A binder for this site on a bacterial putative sulfate transporter faces a chemically mixed surface. An exposed loop presents proline, phenylalanine and alanine side chains, with polar and acidic residues beside it and an arginine-rich helix following it. Covering such a surface means burying nonpolar groups without stranding nearby charges away from water.

Target sequence: MGYVEALGSYHDISRHPEAKCIDGLVLFRWDAPLFFANAELFRRRVLRAVSHAPTPVRWVVVAAEPITDVDMTAAGVLDELDAALHAAGMDLCFAEMKGPVKDRLKRYGLFNRLGVENFFPTIEQAVEHYLSLNRMDGPA

Starting design, a helical minibinder of 64 residues: SEEERLYYNQFITMDNSEEEREEFKEDVLDYFKKELKKAKSKGGRKRILRMREEFLRLFNEFFQ

Predicted complex (target, then binder):
Amino acid sequence: MGYVEALGSYHDISRHPEAKCIDGLVLFRWDAPLFFANAELFRRRVLRAVSHAPTPVRWVVVAAEPITDVDMTAAGVLDELDAALHAAGMDLCFAEMKGPVKDRLKRYGLFNRLGVENFFPTIEQAVEHYLSLNRMDGPA
Amino acid sequence: SEEERLYYNQFITMDNSEEEREEFKEDVLDYFKKELKKAKSKGGRKRILRMREEFLRLFNEFFQ
Repeated sequence: MGYVEALGSYHDISRHPEAKCIDGLVLFRWDAPLFFANAELFRRRVLRAVSHAPTPVRWVVVAAEPITDVDMTAAGVLDELDAALHAAGMDLCFAEMKGPVKDRLKRYGLFNRLGVENFFPTIEQAVEHYLSLNRMDGPA
Repeated sequence: SEEERLYYNQFITMDNSEEEREEFKEDVLDYFKKELKKAKSKGGRKRILRMREEFLRLFNEFFQ
């Protein structure tokens, strides 16, 4: 059973109702820039979404299309969040992140640390990739 | 300004809950408190204080 949570904007969950039924997957939408003022709020909301998921979480996919900007402080919080999730057995992924925002992450030295393989062109591709990994591993 | 744009983009996405707005406000004030502790010059501290005052002005204007 999957879990989808969005912050700040509504109705983006309804675009991907199929993701609500996928165990271990949290689809998280952020409809604001990521900058020093809201980086801690972002961290708390991601962790809350993980803690509220009905099953143990394996992937957090950030629906990143609405994220128009990222500053160095927020990039640092992303790095810390990525490490914390990974230590807990989860992966942090991004879907639909705009090129200029990726370029900022590259400039900050964080794009490679987050992992190129964790960036997907679309939410659908991220979900398909997650499902392909579960099918290869088989049911737990 | 660019900072004003970033703040407004965050403000328009927030729940109208007074509790959530105050939680966010405290996060931002804590950020500036930490930055003031790290600042090593009077010029750096003055800049941080200006940024804090600008945030408070914009926050109060938007949510009043």

All structures and binding changes described here came from computer prediction, and none was measured in the lab. Each design was made from the template, meaning the best design up to that point, and was compared with it.

## Design 1: L6→G/Y31→N

In the starting binder, L6 on helix 1 rested against target P33 and F35, and Y31 on helix 2 lay against target F36. Applying L6→G/Y31→N yielded a far looser predicted binder, which could not be placed reliably on the target. Both mutations removed side chain bulk from the nonpolar loop, and glycine may also have loosened the helix, but their shares of the loss could not be separated.

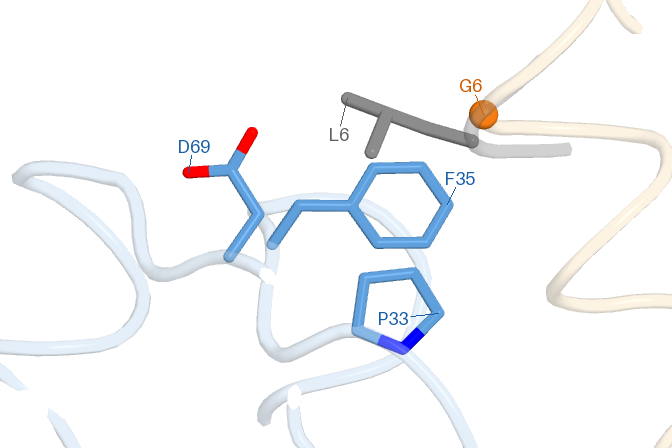
Binder L6→G laid onto the template's pose, with the old side chain gray, the new residue orange, and target P33, F35 and D69 blue. Throughout, dashed lines are the polar contacts of just the one model drawn; the text follows the consensus of the predictions, so the two can differ.

## Design 2: D27→L/A39→S

Binder D27, on helix 2, touched target E40 and formed a salt bridge with target R44, while A39 sat in a binder loop with no lasting target contact. The predicted effect of D27→L/A39→S on binding was detrimental. The variant's position was uncertain. Loss of the salt bridge seemed the likeliest cause, although the loop mutation may have contributed.

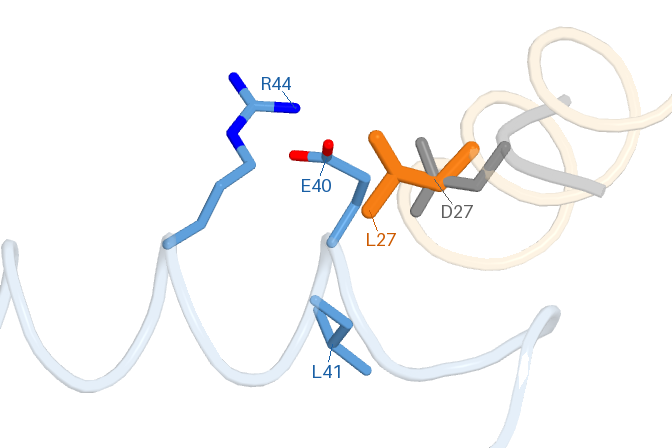
Binder D27→L with target E40, L41 and R44.

## Design 3: E3→L/L6→F

Both mutations fell on binder helix 1, where E3 had no stable partner and L6 met target P33 and F35. Against the template, E3→L/L6→F was predicted to lose on binding by a wide margin. No dependable complex emerged. A phenylalanine ring may have been too bulky for position 6, but this pair alone could not show which mutation was responsible.

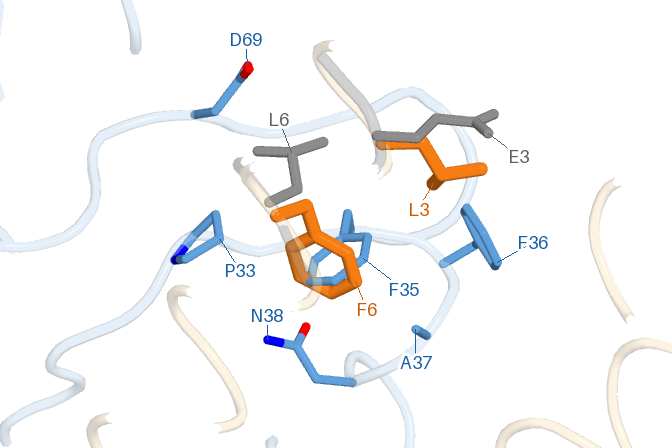
Binder E3→L/L6→F laid onto the template's pose, with target P33, F35, F36, A37, N38 and D69.

## Design 4: Y31→I

This mutation exchanged the ring of binder Y31, which leaned on target F36, for a shorter, branched side chain. In simulations of the complex, the Y31→I variant bound much less favorably than the template. Its placement was unresolved. Since isoleucine is also hydrophobic, the contact probably depended on the reach or flat face of the ring.

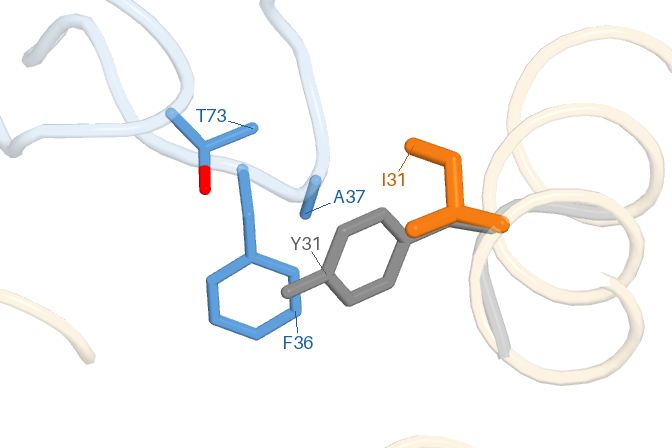
Binder Y31→I superposed on the template's pose, with target F36, A37 and T73.

## Design 5: M51→E

M51, on binder helix 3, only grazed target F36. Applying M51→E yielded a much weaker binder in the prediction, with no clear docking position. So faint a contact hardly explained the loss. The new charge may have been poorly tolerated near the phenylalanine, or may have disturbed packing among the binder's own helices.

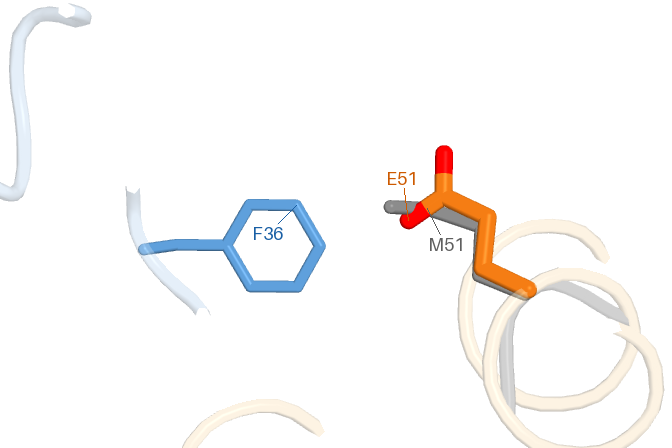
Binder M51→E laid onto the template's pose, with target F36.

## Design 6: Q10→I

Binder Q10, on helix 1, lay against target F35 and N38 and hydrogen bonded to the latter. The computed effect of Q10→I on binding was strongly detrimental. The new contacts could not be read with confidence. An isoleucine side chain cannot form hydrogen bonds, so it plausibly left the amide of target N38 without a partner.

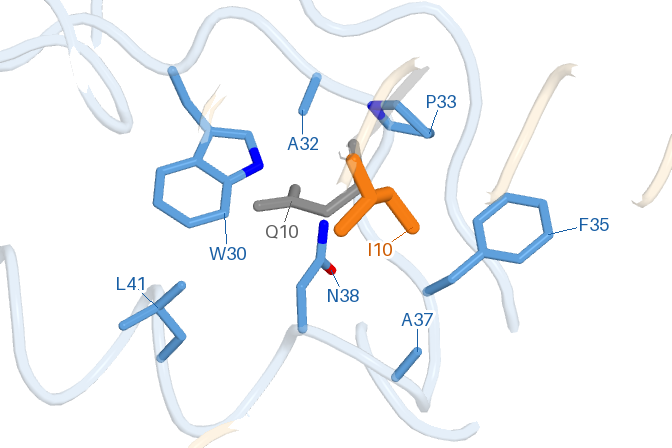
Binder Q10→I with target W30, A32, P33, F35, A37, N38 and L41.

## Design 7: L6→D

Here the only change was to binder L6, the leucine covering target P33 and F35. Against the template, L6→D was expected to lose heavily on binding. No reliable arrangement of the chains was found. Aspartate holds its charge close to the backbone and forms helices poorly, and either property could have been costly opposite a nonpolar patch.

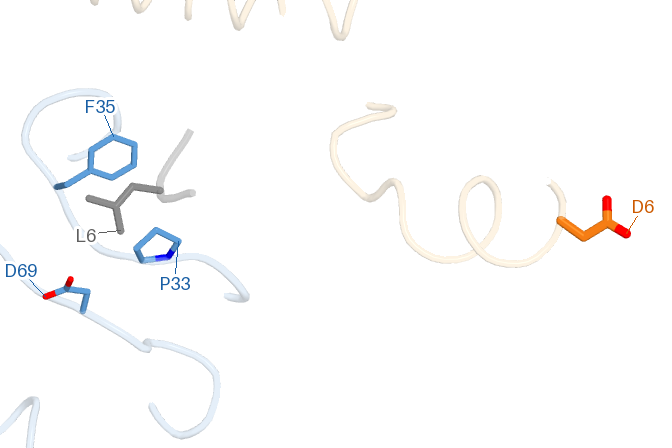
Binder L6→D superposed on the template's pose, with target P33, F35 and D69.

## Design 8: E2→Y/N9→Q

On helix 1 of the starting binder, which was still the template, E2 sat near the like charge of target D69, and N9 touched target P33. In simulations, the E2→Y/N9→Q variant bound far more favorably, and it became the template.

Binder Y2 hydrogen bonded to target D69, while Q9 kept the P33 contact and added a hydrogen bond to target T68. Elsewhere, binder D27 no longer touched target E40. Relief of charge repulsion and the longer reach of glutamine could both have helped, but neither mutation was tested alone.

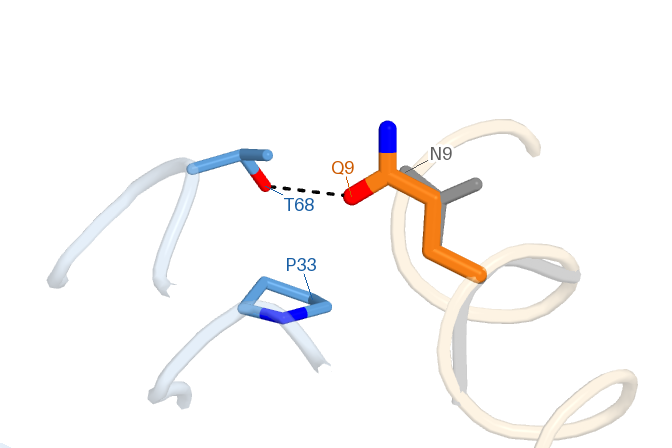
Binder N9→Q with target P33 and T68.

## Design 9: L6→I/E20→F

In the new template, L6 still met target P33 and F35, and E20 on helix 2 brushed target R45. Applying L6→I/E20→F yielded a far looser modelled binder with no settled position. Isoleucine branches close to the backbone and may have fitted poorly, while phenylalanine removed an acid near the target's arginines. Either could have accounted for the loss.

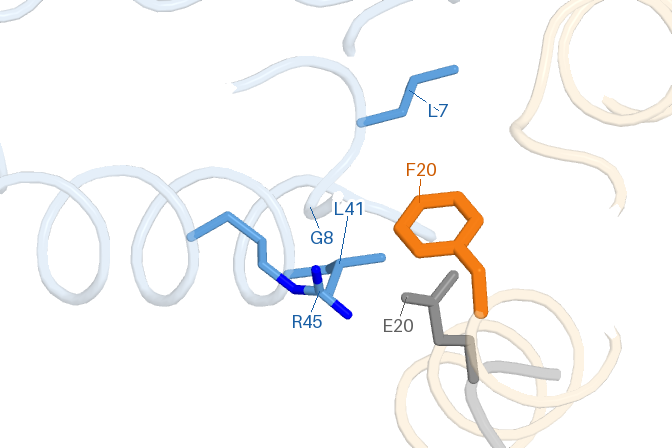
Binder E20→F with target L7, G8, L41 and R45.

## Design 10: G43→K

G43, on binder helix 3, made no persistent contact with the target. The predicted effect of G43→K on binding was favorable, and the mutation was carried forward. K43 had no regular partner on the target either, so contacts did not explain the gain. Lysine favors a helix more than glycine does and may have steadied the binder's fold.

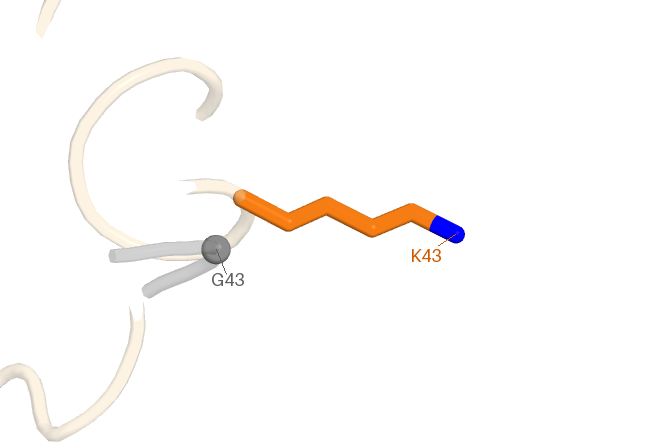
Binder G43→K, with no target residue near enough to be drawn.

## Design 11: E23→N

Binder E23, on helix 2, lay along target R44 and formed a salt bridge with it. Against the template, E23→N was predicted to lose badly on binding. The resulting complex was too uncertain to interpret. Asparagine is shorter and uncharged, which suggested that this template relied on the acid reaching the arginine.

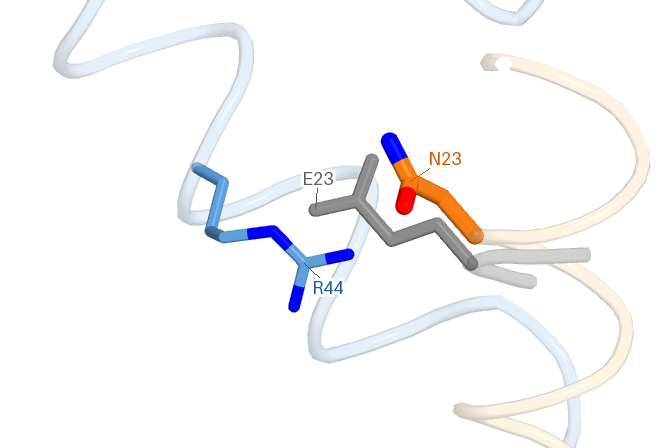
Binder E23→N with target R44.

## Design 12: Y31→E

This mutation put an acid in place of binder Y31, the aromatic neighbor of target F36. In simulations, the Y31→E variant bound far less favorably than the template and had no well-defined binding mode. Asparagine, isoleucine and glutamate here had each accompanied a large predicted loss, consistent with a need for the ring.

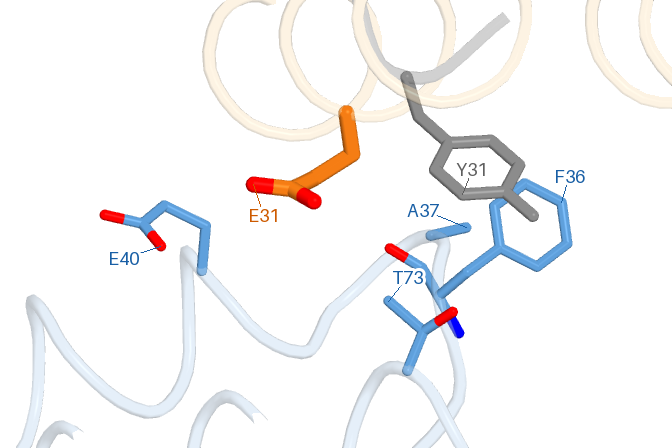
Binder Y31→E with target F36, A37, E40 and T73.

## Design 13: T13→F

T13, at the end of binder helix 1, sat against target D31. Applying T13→F yielded a much looser predicted binder whose contacts could not be assigned. A large nonpolar ring probably suited neither the space that threonine had occupied nor the charge of the neighboring aspartate.

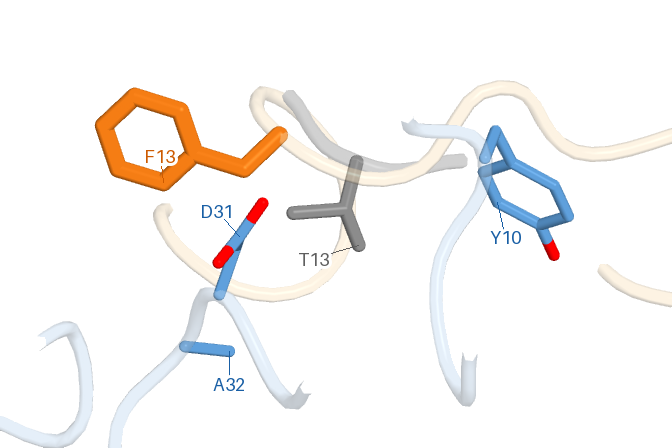
Binder T13→F laid onto the template's pose, with target Y10, D31 and A32.

## Design 14: L6→D/M14→L

Binder L6 contacted target P33 and F35, while M14, in the loop after helix 1, only skimmed target L41. The computed effect of L6→D/M14→L on binding was detrimental.

D6 stayed against the same target residues, L14 remained at the fringe of target L41, and binder E3 gained a contact with target F36. As in design 7, a charge beside the nonpolar loop was the likely cost. The milder loss here could have reflected either the improved template or M14→L.

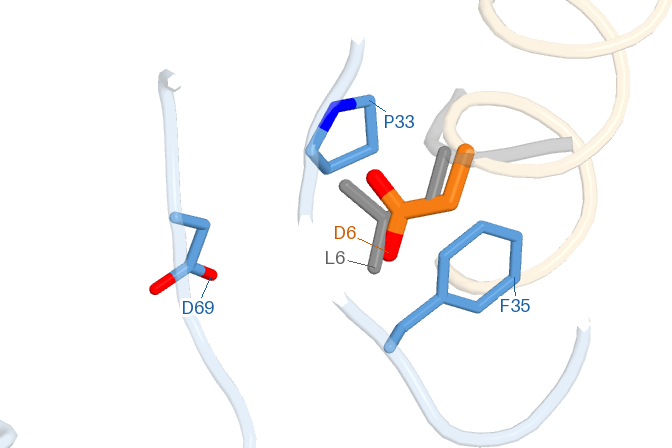
Binder L6→D with target P33, F35 and D69.

## Design 15: E3→L

In the template, E3 on helix 1 had no consistent contact with the target. Against that template, E3→L was predicted to win on binding by a large margin, and it was carried forward.

L3 settled against target F35 and F36, probably burying more of their exposed rings. Binder T13 also gained a contact with target G8, while binder E23 stopped resting on target R44. In hindsight, this pointed to L6→F as the trouble in design 3, although the templates differed.

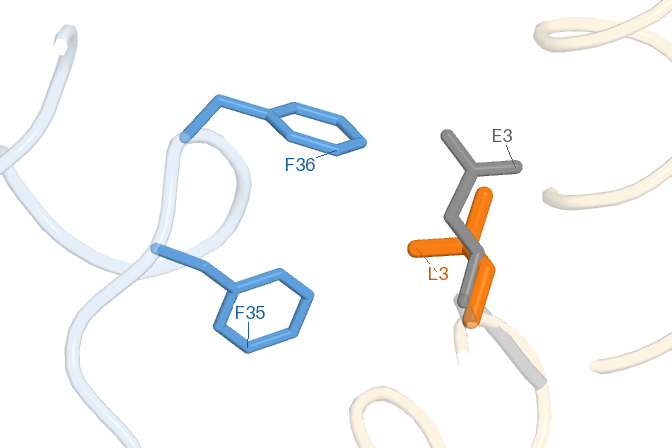
Binder E3→L with target F35 and F36.

## Design 16: L6→Q

With L3 now in place, binder L6 still lay over target P33 and F35. In simulations, the L6→Q variant bound about as favorably as the template, which was retained. Q6 touched the same residues. Glutamine is uncharged and suits a helix, and its methylene groups could apparently stand in for leucine, at least in this background.

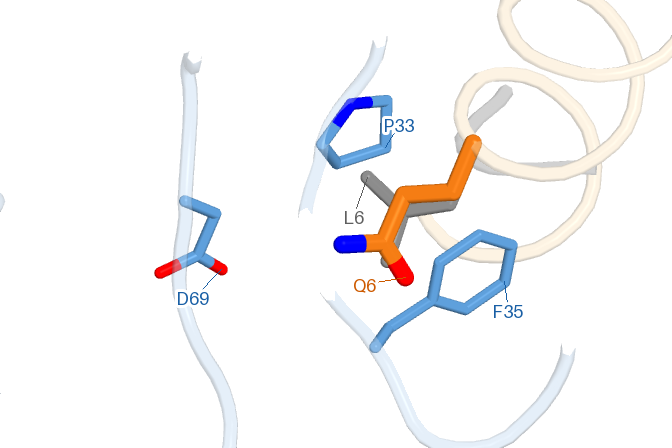
Binder L6→Q with target P33, F35 and D69.

## Design 17: Y2→T/D27→N

Binder Y2 hydrogen bonded to target D69, and binder D27 formed a salt bridge with target R44. Applying Y2→T/D27→N yielded a looser predicted binder.

T2 made no lasting contact, and N27 held target R44 by a hydrogen bond instead. Binder E23 gained a salt bridge with target R45, binder E23 and F24 both met target L41, and binder Y7 lost its contact with target F36. The added contacts seemingly did not repay the lost ones, though neither mutation could be singled out.

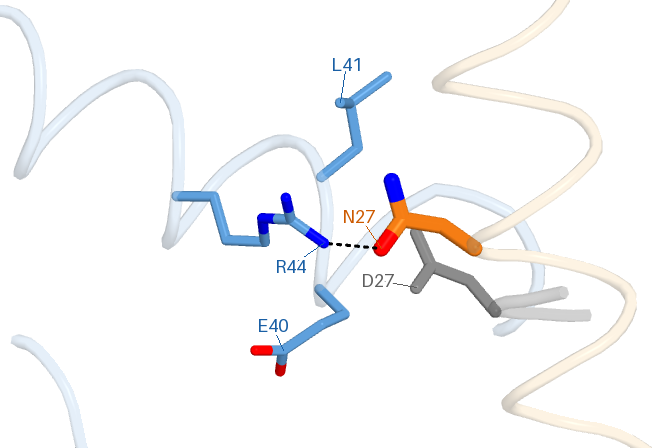
Binder D27→N with target E40, L41 and R44.

## What the target wants

The best design overall was design 15, which carried E2→Y/E3→L/N9→Q/G43→K. It had a confidently modelled interface and was predicted to bind far better than the start.

Final sequence: SYLERLYYQQFITMDNSEEEREEFKEDVLDYFKKELKKAKSKKGRKRILRMREEFLRLFNEFFQ

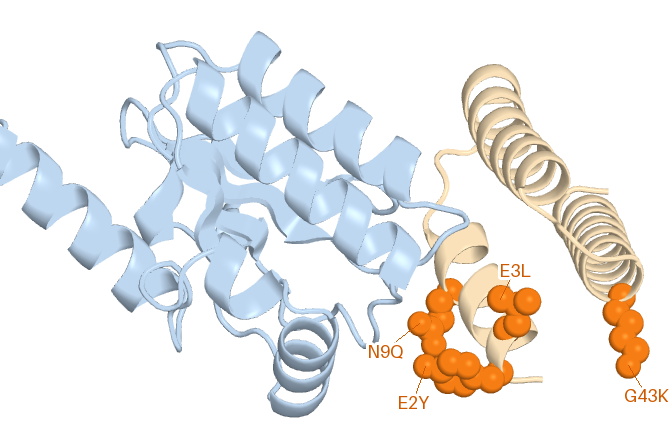
The whole final complex, with the target pale blue, the binder pale orange, and side chains that differ from the start as orange spheres.

The predictions favored broad nonpolar cover for the target's P33, F35, F36 and A37, supplied by binder L3, L6 and Y7 on helix 1 and F24, V28, Y31 and F32 on helix 2. Single mutations supported leucine at position 3 and an aromatic ring at 31, while position 6 accepted leucine or glutamine. The roles of Y7, F24, V28 and F32 rested on modelled contacts alone.

Around that patch, the predictions favored matched polar partners. Binder Y2, Q9 and Q10 hydrogen bonded to target D69, T68 and N38, respectively, and the small T13 reached the backbone of target G8. Acids on helix 2 suited the target's arginines, with E20 pairing with R45 and D27 with R44. Binder E23 mattered in an earlier template, although it was not among the final contacts. Away from the interface, lysine was preferred to glycine at binder position 43.

The predictions argued against acids at binder positions 6, 31 and 51, a bulky ring at 13, a nonpolar replacement for Q10, and removal of the acids facing the target's arginines. On the weaker evidence of paired mutations, they also disfavored glycine, phenylalanine or isoleucine at position 6, and an acid at position 2 beside target D69.